# Fitting a nanobody to a MazF family protein

This site sets greasy side chains among lysines and arginines, on a surface made of strands and loops. A binder has to cover the nonpolar patches without stranding charged or hydrogen-bonding groups away from water. The target is a MazF family transcriptional regulator from Candidatus Desulfobacillus denitrificans, possibly one domain of it, and the binder is a nanobody of 119 residues.

Target sequence: MTNSDDARIRSWDVVILPFPFTERNAAKVRPAVVVSSEALHGRAGKFFLAMITSAGHAPVEGDVGISDIETAGLPVDSRVRPSKLATVERSAFRKRIGTLPKADRLHVLSSLHRFLAS

Starting nanobody: EVQLVESGGGLVQPGGSLRLSCAASGRTFIIFLMGWFRQAPGQEREFVALIFLRRPITDYSDSAKGRFTISRDNAKNTVYLQMNSLKPEDTGVYFCAALDIYTLELKYWGQGTQVTVSS

The two are predicted to dock like this:
């Protein structure tokens, strides 16, 4: 079965995409989770992504362990890193590989909230 | 350690086709996905296509969709890029890259193969 580029990307989807960084210009392909609301996706065509890293890397404050990596579509124990956010346009990706387990979502939101200005 | 070797580049007329190959060797069991990237002189390296080695998932850049097909032969540890309807804008060095399951980063890169589309 072929993968469709037309599948709608939703909040909490886990995606793989080429990823622009402010660092070196080398192209990067990394997993990430959509943490923005559907309102942003629909009208603005933009997505906030929190990076996903393997559990083999040292944890950083705010990291959230992924409780079910098979549901997330990942091959190894991994963490969401809410301190590493990016804004991308829909044209940057069209493929989801999984979804963040519901049990993890509140922890990610809590971590994001802690990092917002007050 | 993983080594990647590209082949199949060359000179082709607009509208023509080429098939690139990327042979992986070494500890290939640690590869999650492989992809193709290209770089024209003076430009940044840009994404072309990717394929997961253990899942039926592929993805393409907008410029590649409908013209390029990425595929794999697991028995040969090789990934292919079939490029049809080639345009001069497709000219560049094509690099194969592999994403490591332990770091989830593109860690391994080939040396590249030149593709030139001109009349």
């Amino acid at each position: 079965m072929t993968n469709s580029d037309d599948a709608r990307i939703r909040s909490w989807d886990v995606v793989i995409l080429p990823f622009p960084f402010t660092e070196r210009n080398a192209a990067k392909v990394r997993p990430a989770v959509v943490v923005s609301s559907e309102a942003l996706h629909g009208r603005a065509g933009k997505f906030f992504l929190a990076m996903i890293t393997s559990a083999g890397h040292a944890p950083v404050e705010g990291d959230v362990g992924i409780s079910d990596i098979e549901t997330a579509g990942l091959p190894v124990d991994s963490r969401v890193r809410p301190s590493k956010l990016a804004t991308v346009e829909r044209s940057a990706f069209r493929k989801r590989i999984g979804t963040l387990p519901k049990a993890d979502r509140l922890h990610v939101l809590s971590s994001l909230h802690r990092f917002l200005a007050s | 350690e993983v080594q990647l070797v590209e082949s199949g580049g060359g000179l082709v007329q607009p509208g023509g086709s080429l098939r690139l190959s990327c042979a992986a060797s070494g500890r290939t069991f640690i590869i999650f996905l492989m992809g193709w990237f290209r770089q024209a002189p003076g430009q940044e390296r840009e994404f072309v296509a990717l394929i997961f080695l253990r899942r039926p998932i592929t993805d393409y850049s907008d410029s590649a969709k409908g013209r390029f097909t990425i595929s794999r032969d697991n028995a040969k540890n090789t990934v292919y890029l079939q490029m049809n309807s080639l345009k001069p804008e497709d000219t560049g060095v094509y690099f194969c890259a592999a994403l490591d399951i332990y770091t989830l980063e593109l860690k391994y890169w080939g040396q590249g193969t030149q593709v030139t589309v001109s009349s």

All structures and binding effects described here are inferred by computation, and none has been observed experimentally. Residues are numbered sequentially along each chain, without an antibody numbering scheme. Each mutant is made from the template, the best design so far, and compared with it. Edits always refer to the nanobody, whose binding loops are CDR1, CDR2 and CDR3.

## CDR3 at the target's Val29 and Pro75

What does Leu99Ile do in CDR3?

Result: Predicted binding is reduced, and the template stays. Leu99 rests against Val29 on a target strand, whereas the isoleucine mutant yields no reliable model of the complex. The two side chains are equally large and similarly greasy, but isoleucine branches closer to the backbone, so shape probably matters here.

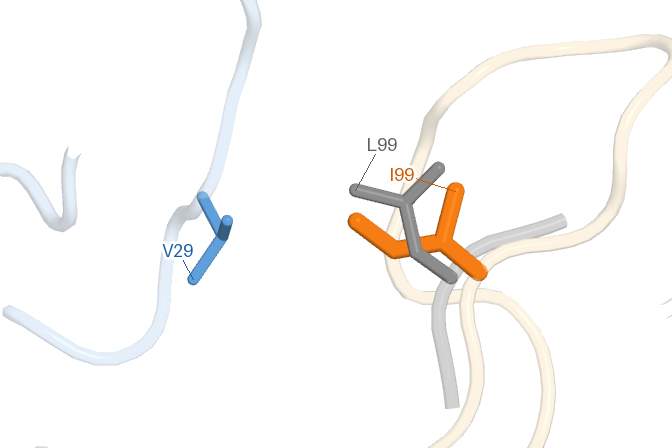
Leu99Ile beside target Val29, with the old side chain in gray, the new one in orange and target residues in blue. Here and below, any dashes link polar atoms that lie close in one sampled model; the discussion ignores those that don't recur across predictions.

How does Ile101Arg, also in CDR3, compare?

Result: This mutant is predicted to bind better and becomes the template. Arginine lies against the target's loop residue Pro75, as isoleucine did. Elsewhere, the binder's Glu105 gains packing and a hydrogen bond with target His57, and its Lys65 comes to rest on target Arg94. Arginine's hydrocarbon stem may preserve the proline contact while its charged tip stays in water, though the gain could be indirect.

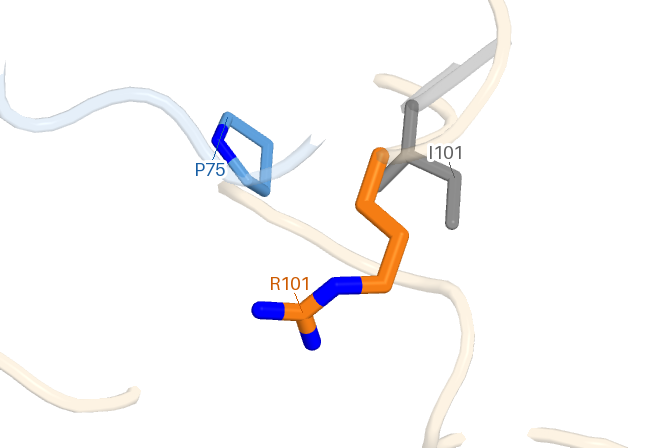
Ile101Arg next to target Pro75.

## CDR2 and its neighboring loops

What follows from Met34Val/Asp59Gly, in CDR1 and CDR2 respectively?

Result: Predicted binding is improved, and both edits are carried forward. Position 34 makes no lasting target contact with either side chain. Asp59 only grazed target Arg94, and Gly59 lightly touches target Phe93 and Lys95.

The larger changes are nearby. The binder's Phe47 and Leu50 now pack on target Phe93, and its Arg55 hydrogen-bonds to the backbone of target Gly73. Binder Lys65 also loses its contact with target Arg94, separating two positive charges. Removing the aspartate side chain may make room around the target's phenylalanine, but neither edit is tested alone, so neither can take the credit.

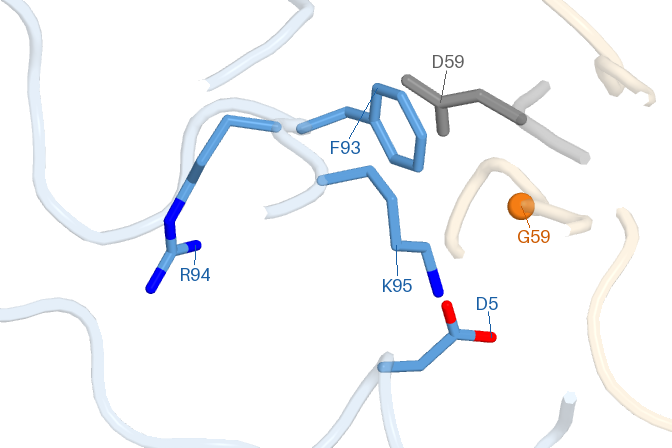
Asp59Gly with target Asp5, Phe93, Arg94 and Lys95.

What happens when Pro56Tyr/Tyr102Pro alters CDR2 and CDR3 together?

Result: The predicted effect is strongly negative, and neither edit is kept. Pro56 brushed target Met1, while Tyr56 finds no steady partner. Position 102 retains its backbone hydrogen bond to target Ser54, but binder Arg55 loses its bond to target Gly73. Because proline restricts the backbone, removing one and adding another could disturb either loop. The pair does not reveal which edit is responsible.

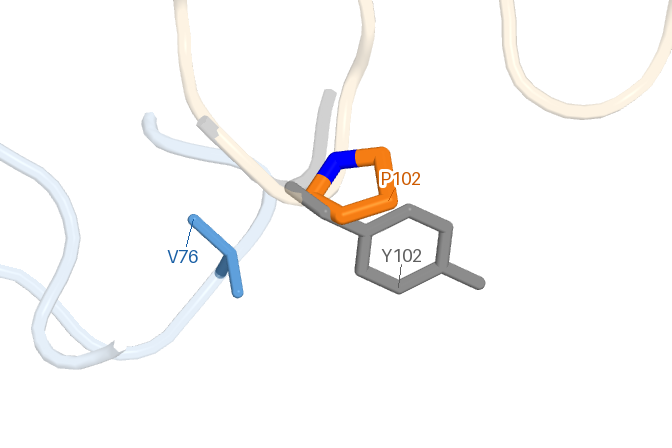
Tyr102Pro near target Val76.

## The surface around the target's Pro75

What is the effect of Leu104Ala in CDR3?

Result: The mutant is predicted to bind far worse and is set aside. Leu104 nestles among the target's Pro31, Thr53, Ser54, Pro75 and Val76, where strands and a loop meet. With alanine, the complex cannot be modelled with confidence. A lone methyl group presumably leaves this space unfilled, which suggests that the leucine is an anchor.

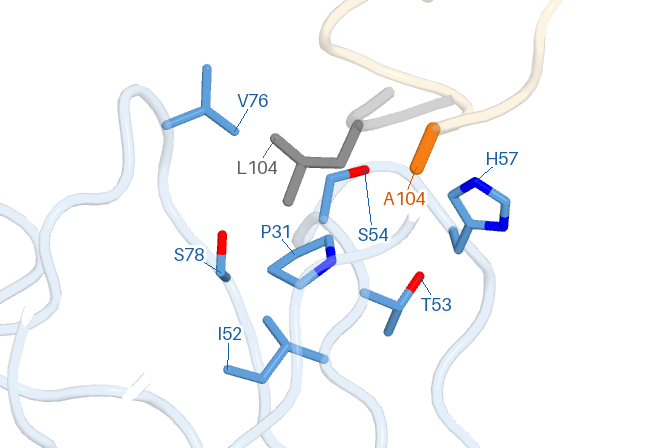
Leu104Ala amid target Pro31, Ile52, Thr53, Ser54, His57, Val76 and Ser78.

How does Phe32Trp fare in CDR1?

Result: Phe32Trp is predicted to improve binding, and it joins the template. Phenylalanine packed only on target Pro75. Tryptophan keeps that contact and also reaches the target's Ile16, Leu74 and Ile97. Its broader ring system appears to bridge the loop and the strands, covering nonpolar surface that the smaller ring could not reach.

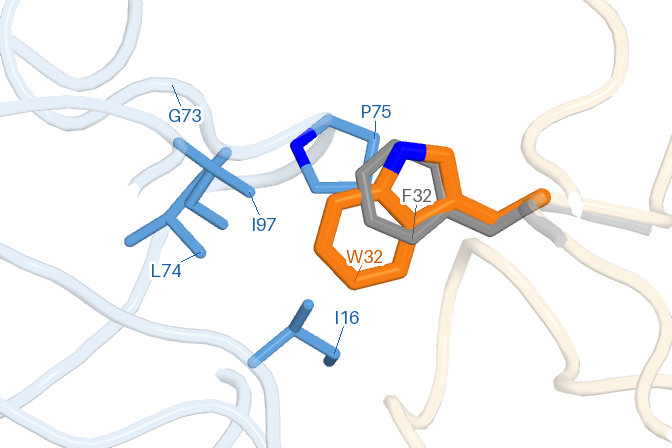
Phe32Trp with target Ile16, Gly73, Leu74, Pro75 and Ile97.

## The target strands carrying Ile16, Val29 and Ile97

Where does Phe52Tyr/Leu99Phe, in CDR2 and CDR3, leave the design?

Result: Predicted binding is greatly reduced, so the template is retained. In the template, Phe52 lies on target Ile16 and Ile97, and Leu99 on target Val29. The mutant has no trustworthy binding pose. One edit adds a hydroxyl beside hydrocarbon and the other adds a bulky ring, so either could upset the fit.

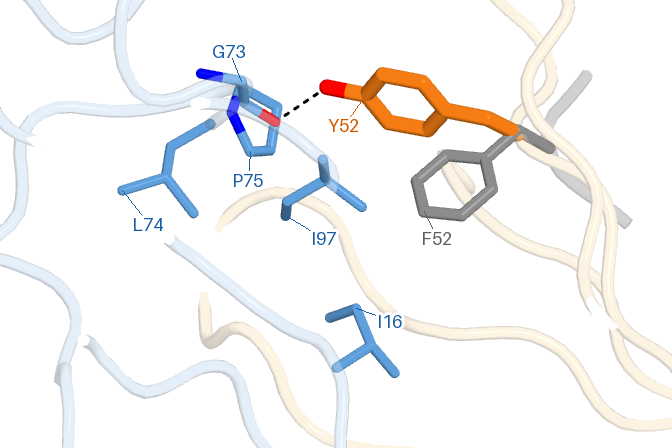
Phe52Tyr with target Ile16, Gly73, Leu74, Pro75 and Ile97.

What does an amide bring to CDR3 in Leu99Gln?

Result: The predicted effect is negative, and leucine stays. Glutamine trades packing on target Val29 for a hydrogen bond to that residue's backbone, and the binder's Leu33 loses its own contact with the same valine. The new bond apparently does not repay the lost packing. An amide already bonds well with water, so pairing it at an interface often gains little.

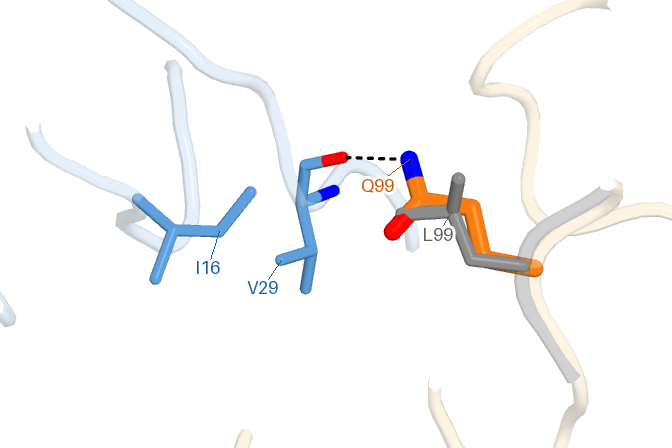
Leu99Gln near target Ile16 and Val29.

How does the CDR3 pair Arg101Tyr/Glu105Asn perform?

Result: It is far inferior by the score, and the template stands. Arg101 touched only target Pro75, whereas Tyr101 packs on target Ser54, Leu74, Pro75 and Val76 and hydrogen-bonds to target Ser78. Asn105 gives up the glutamate's bond to target His57 and just skims target Ala27.

The whole nanobody shifts. Its Trp32 gains target Pro31, its Phe47 gains target Phe21, and its Arg54 bonds to the backbone of target Pro75. Meanwhile, binder Leu33, Phe37 and Phe47 lose their packing on target Ile16, Val29 and Pro18, respectively. A well-connected new residue can thus accompany a poorer prediction, perhaps because established contacts on the strands are sacrificed.

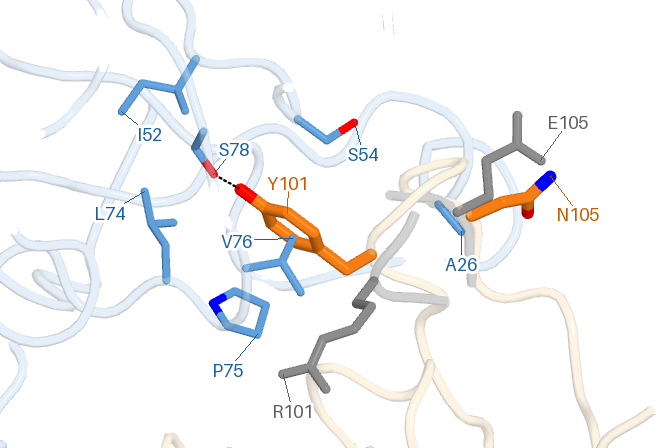
Arg101Tyr/Glu105Asn, with the old binder laid onto the new pose, among target Ala26, Ile52, Ser54, Leu74, Pro75, Val76 and Ser78.

What comes of Phe52Leu in CDR2?

Result: Predicted binding is essentially unchanged, and the template keeps phenylalanine. Where the ring packed on target Ile16 and Ile97, leucine makes only glancing contact with the latter. However, the binder's Leu50 now packs on target Ile16, and its Ile57 on target Ile97. These neighbors seem to compensate, keeping the patch covered without an aromatic ring at position 52.

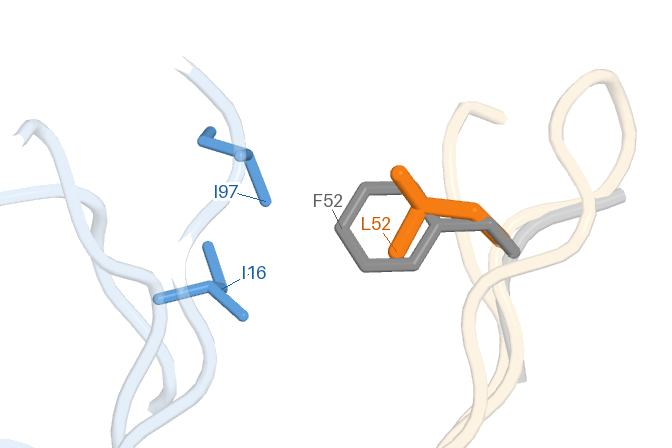
Phe52Leu beside target Ile16 and Ile97.

How does the interface respond to Phe52Glu/Leu99Asn, in CDR2 and CDR3?

Result: The pair is predicted to impair binding severely and is dropped. No dependable pose emerges. A charge and an amide replace the side chains that covered target Ile16, Ile97 and Val29. Burying polar groups against hydrocarbon is probably costly, although the two contributions cannot be separated.

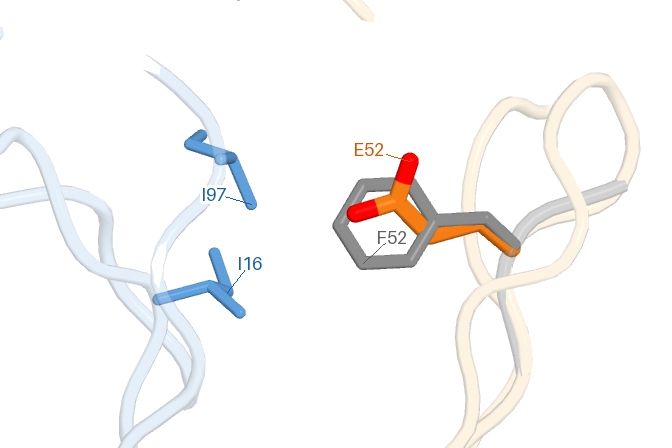
Phe52Glu near target Ile16 and Ile97, with the mutant laid onto the template's pose.

## CDR side chains facing the target's loops and strands

What does Arg101Tyr do on its own in CDR3?

Result: The mutant is predicted to bind worse, so arginine remains. Tyrosine packs on target Pro75 just as arginine does, without the wider contacts it made alongside Glu105Asn. In CDR2, binder Thr58 loses its backbone hydrogen bond to target Lys95. The local contacts do not explain the decline. It is smaller than in the double mutant, suggesting that Glu105Asn added to the loss there.

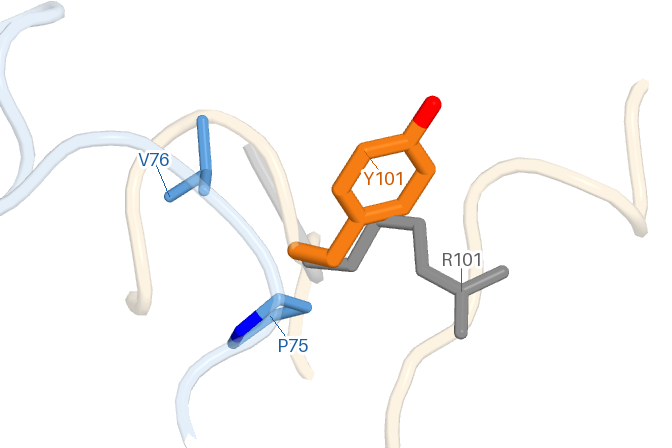
Arg101Tyr with target Pro75 and Val76.

And what does Phe52Tyr do on its own in CDR2?

Result: Predicted binding is sharply reduced, and the edit is not adopted. Tyrosine still lies on target Ile16 and Ile97. Yet binder Leu33 loses target Val29, while binder Ile57 and Thr58 lose their packing and backbone hydrogen bond, respectively, with target Lys95.

The hydroxyl may be too polar or too bulky for this spot, unsettling its neighbors. That fits the tolerance of smaller, nonpolar leucine. It also means that this edit could account for the poor showing of Phe52Tyr/Leu99Phe, leaving the effect of Leu99Phe unknown.

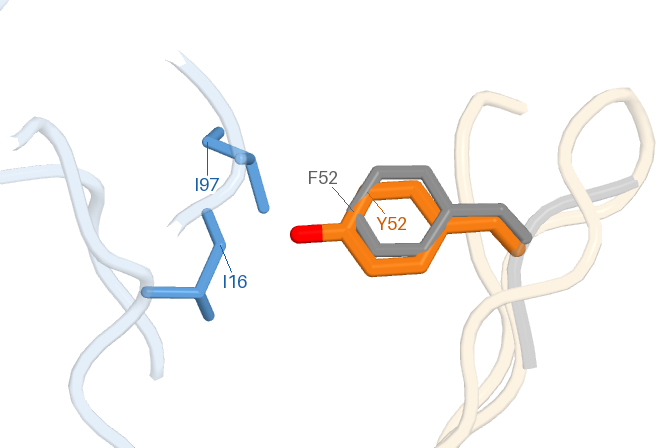
Phe52Tyr against target Ile16 and Ile97.

What is the consequence of Leu106Val in CDR3?

Result: The predicted effect is large and negative, and the template is unaltered. Leu106 packs against target Lys28, presumably along its hydrocarbon stem, whereas the valine mutant cannot be placed reliably. Valine is shorter and branches next to the backbone, so it may fall short of the lysine or distort the loop.

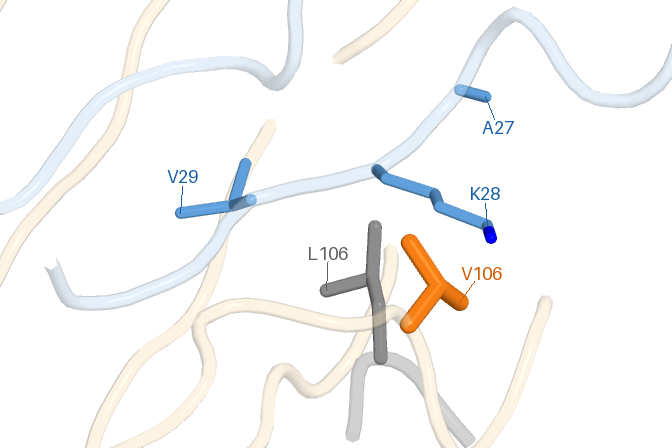
Leu106Val near target Ala27, Lys28 and Val29, with the mutant laid onto the template's pose.

What does the same substitution do in CDR1, as Leu33Val?

Result: Predicted binding is about the same, and leucine is retained. Leu33 packs on target Ile16 and Val29, while valine only brushes the isoleucine. Binder Arg55 also loses its packing on target Ile97, and binder Thr103 its backbone hydrogen bond to target His57. The contacts do not explain why these losses cost so little.

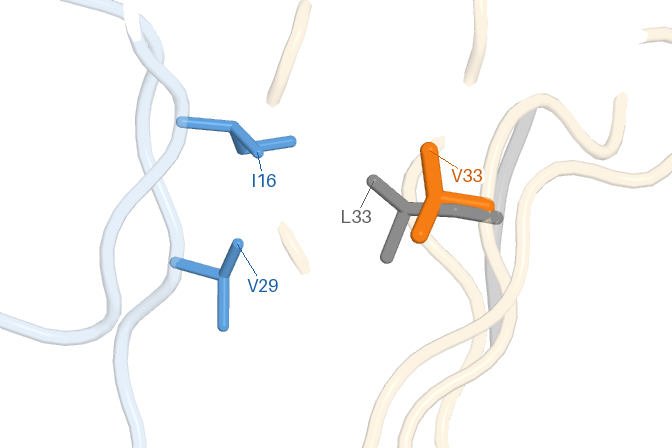
Leu33Val beside target Ile16 and Val29.

How does Arg101Val fare in CDR3?

Result: Valine is predicted to impair binding, and the template holds. Like arginine, it packs on target Pro75. Isoleucine and tyrosine do too, so that contact alone cannot explain why arginine is preferred to all three. Its charge or flexibility may help, but no specific partner for the charge appears.

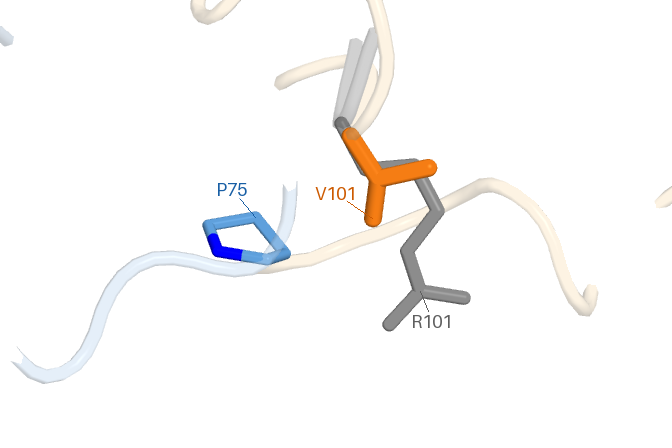
Arg101Val next to target Pro75.

## The whole interface

The best design carries Phe32Trp/Met34Val/Asp59Gly/Ile101Arg. It is predicted to bind far better than the starting nanobody, and its interface is modelled with confidence.

Final nanobody: EVQLVESGGGLVQPGGSLRLSCAASGRTFIIWLVGWFRQAPGQEREFVALIFLRRPITGYSDSAKGRFTISRDNAKNTVYLQMNSLKPEDTGVYFCAALDRYTLELKYWGQGTQVTVSS

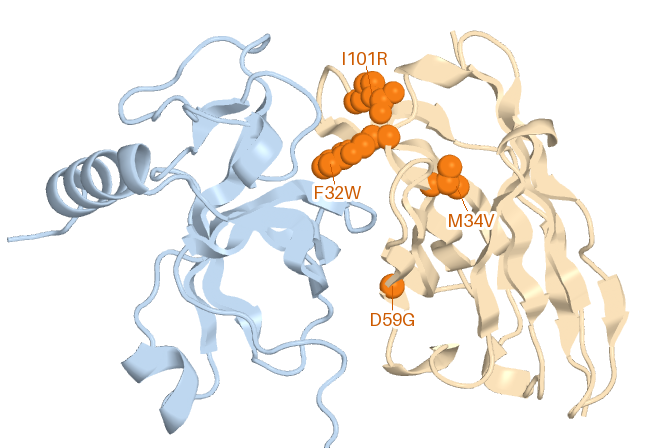
The final complex, with the target in pale blue, the binder in pale orange and the side chains that differ from the start as orange spheres.

The predictions favor well-fitted nonpolar side chains at the heart of this site. On the binder, that means Trp32 spanning target Ile16, Leu74, Pro75 and Ile97, and Leu104 filling the space beside target Pro31 and Val76. It also means Leu99 on target Val29 and Leu106 on target Lys28. Binder position 52 accepts phenylalanine or leucine, and position 33 leucine or valine.

Around this core, the predictions favor binder Arg101 over target Pro75, and the pairing of Val34 with Gly59, which accompanies new packing on target Phe93. The favored model also retains binder Glu105's hydrogen bond to target His57, along with backbone bonds to target Ser54, His57, Lys95 and Ile97.

The predictions argue against tyrosine at binder position 52, isoleucine or glutamine at 99, shortening the leucines at 104 and 106, and the combined proline changes at 56 and 102. Extra contacts look useful when they add to the existing packing, and unpromising when they displace it.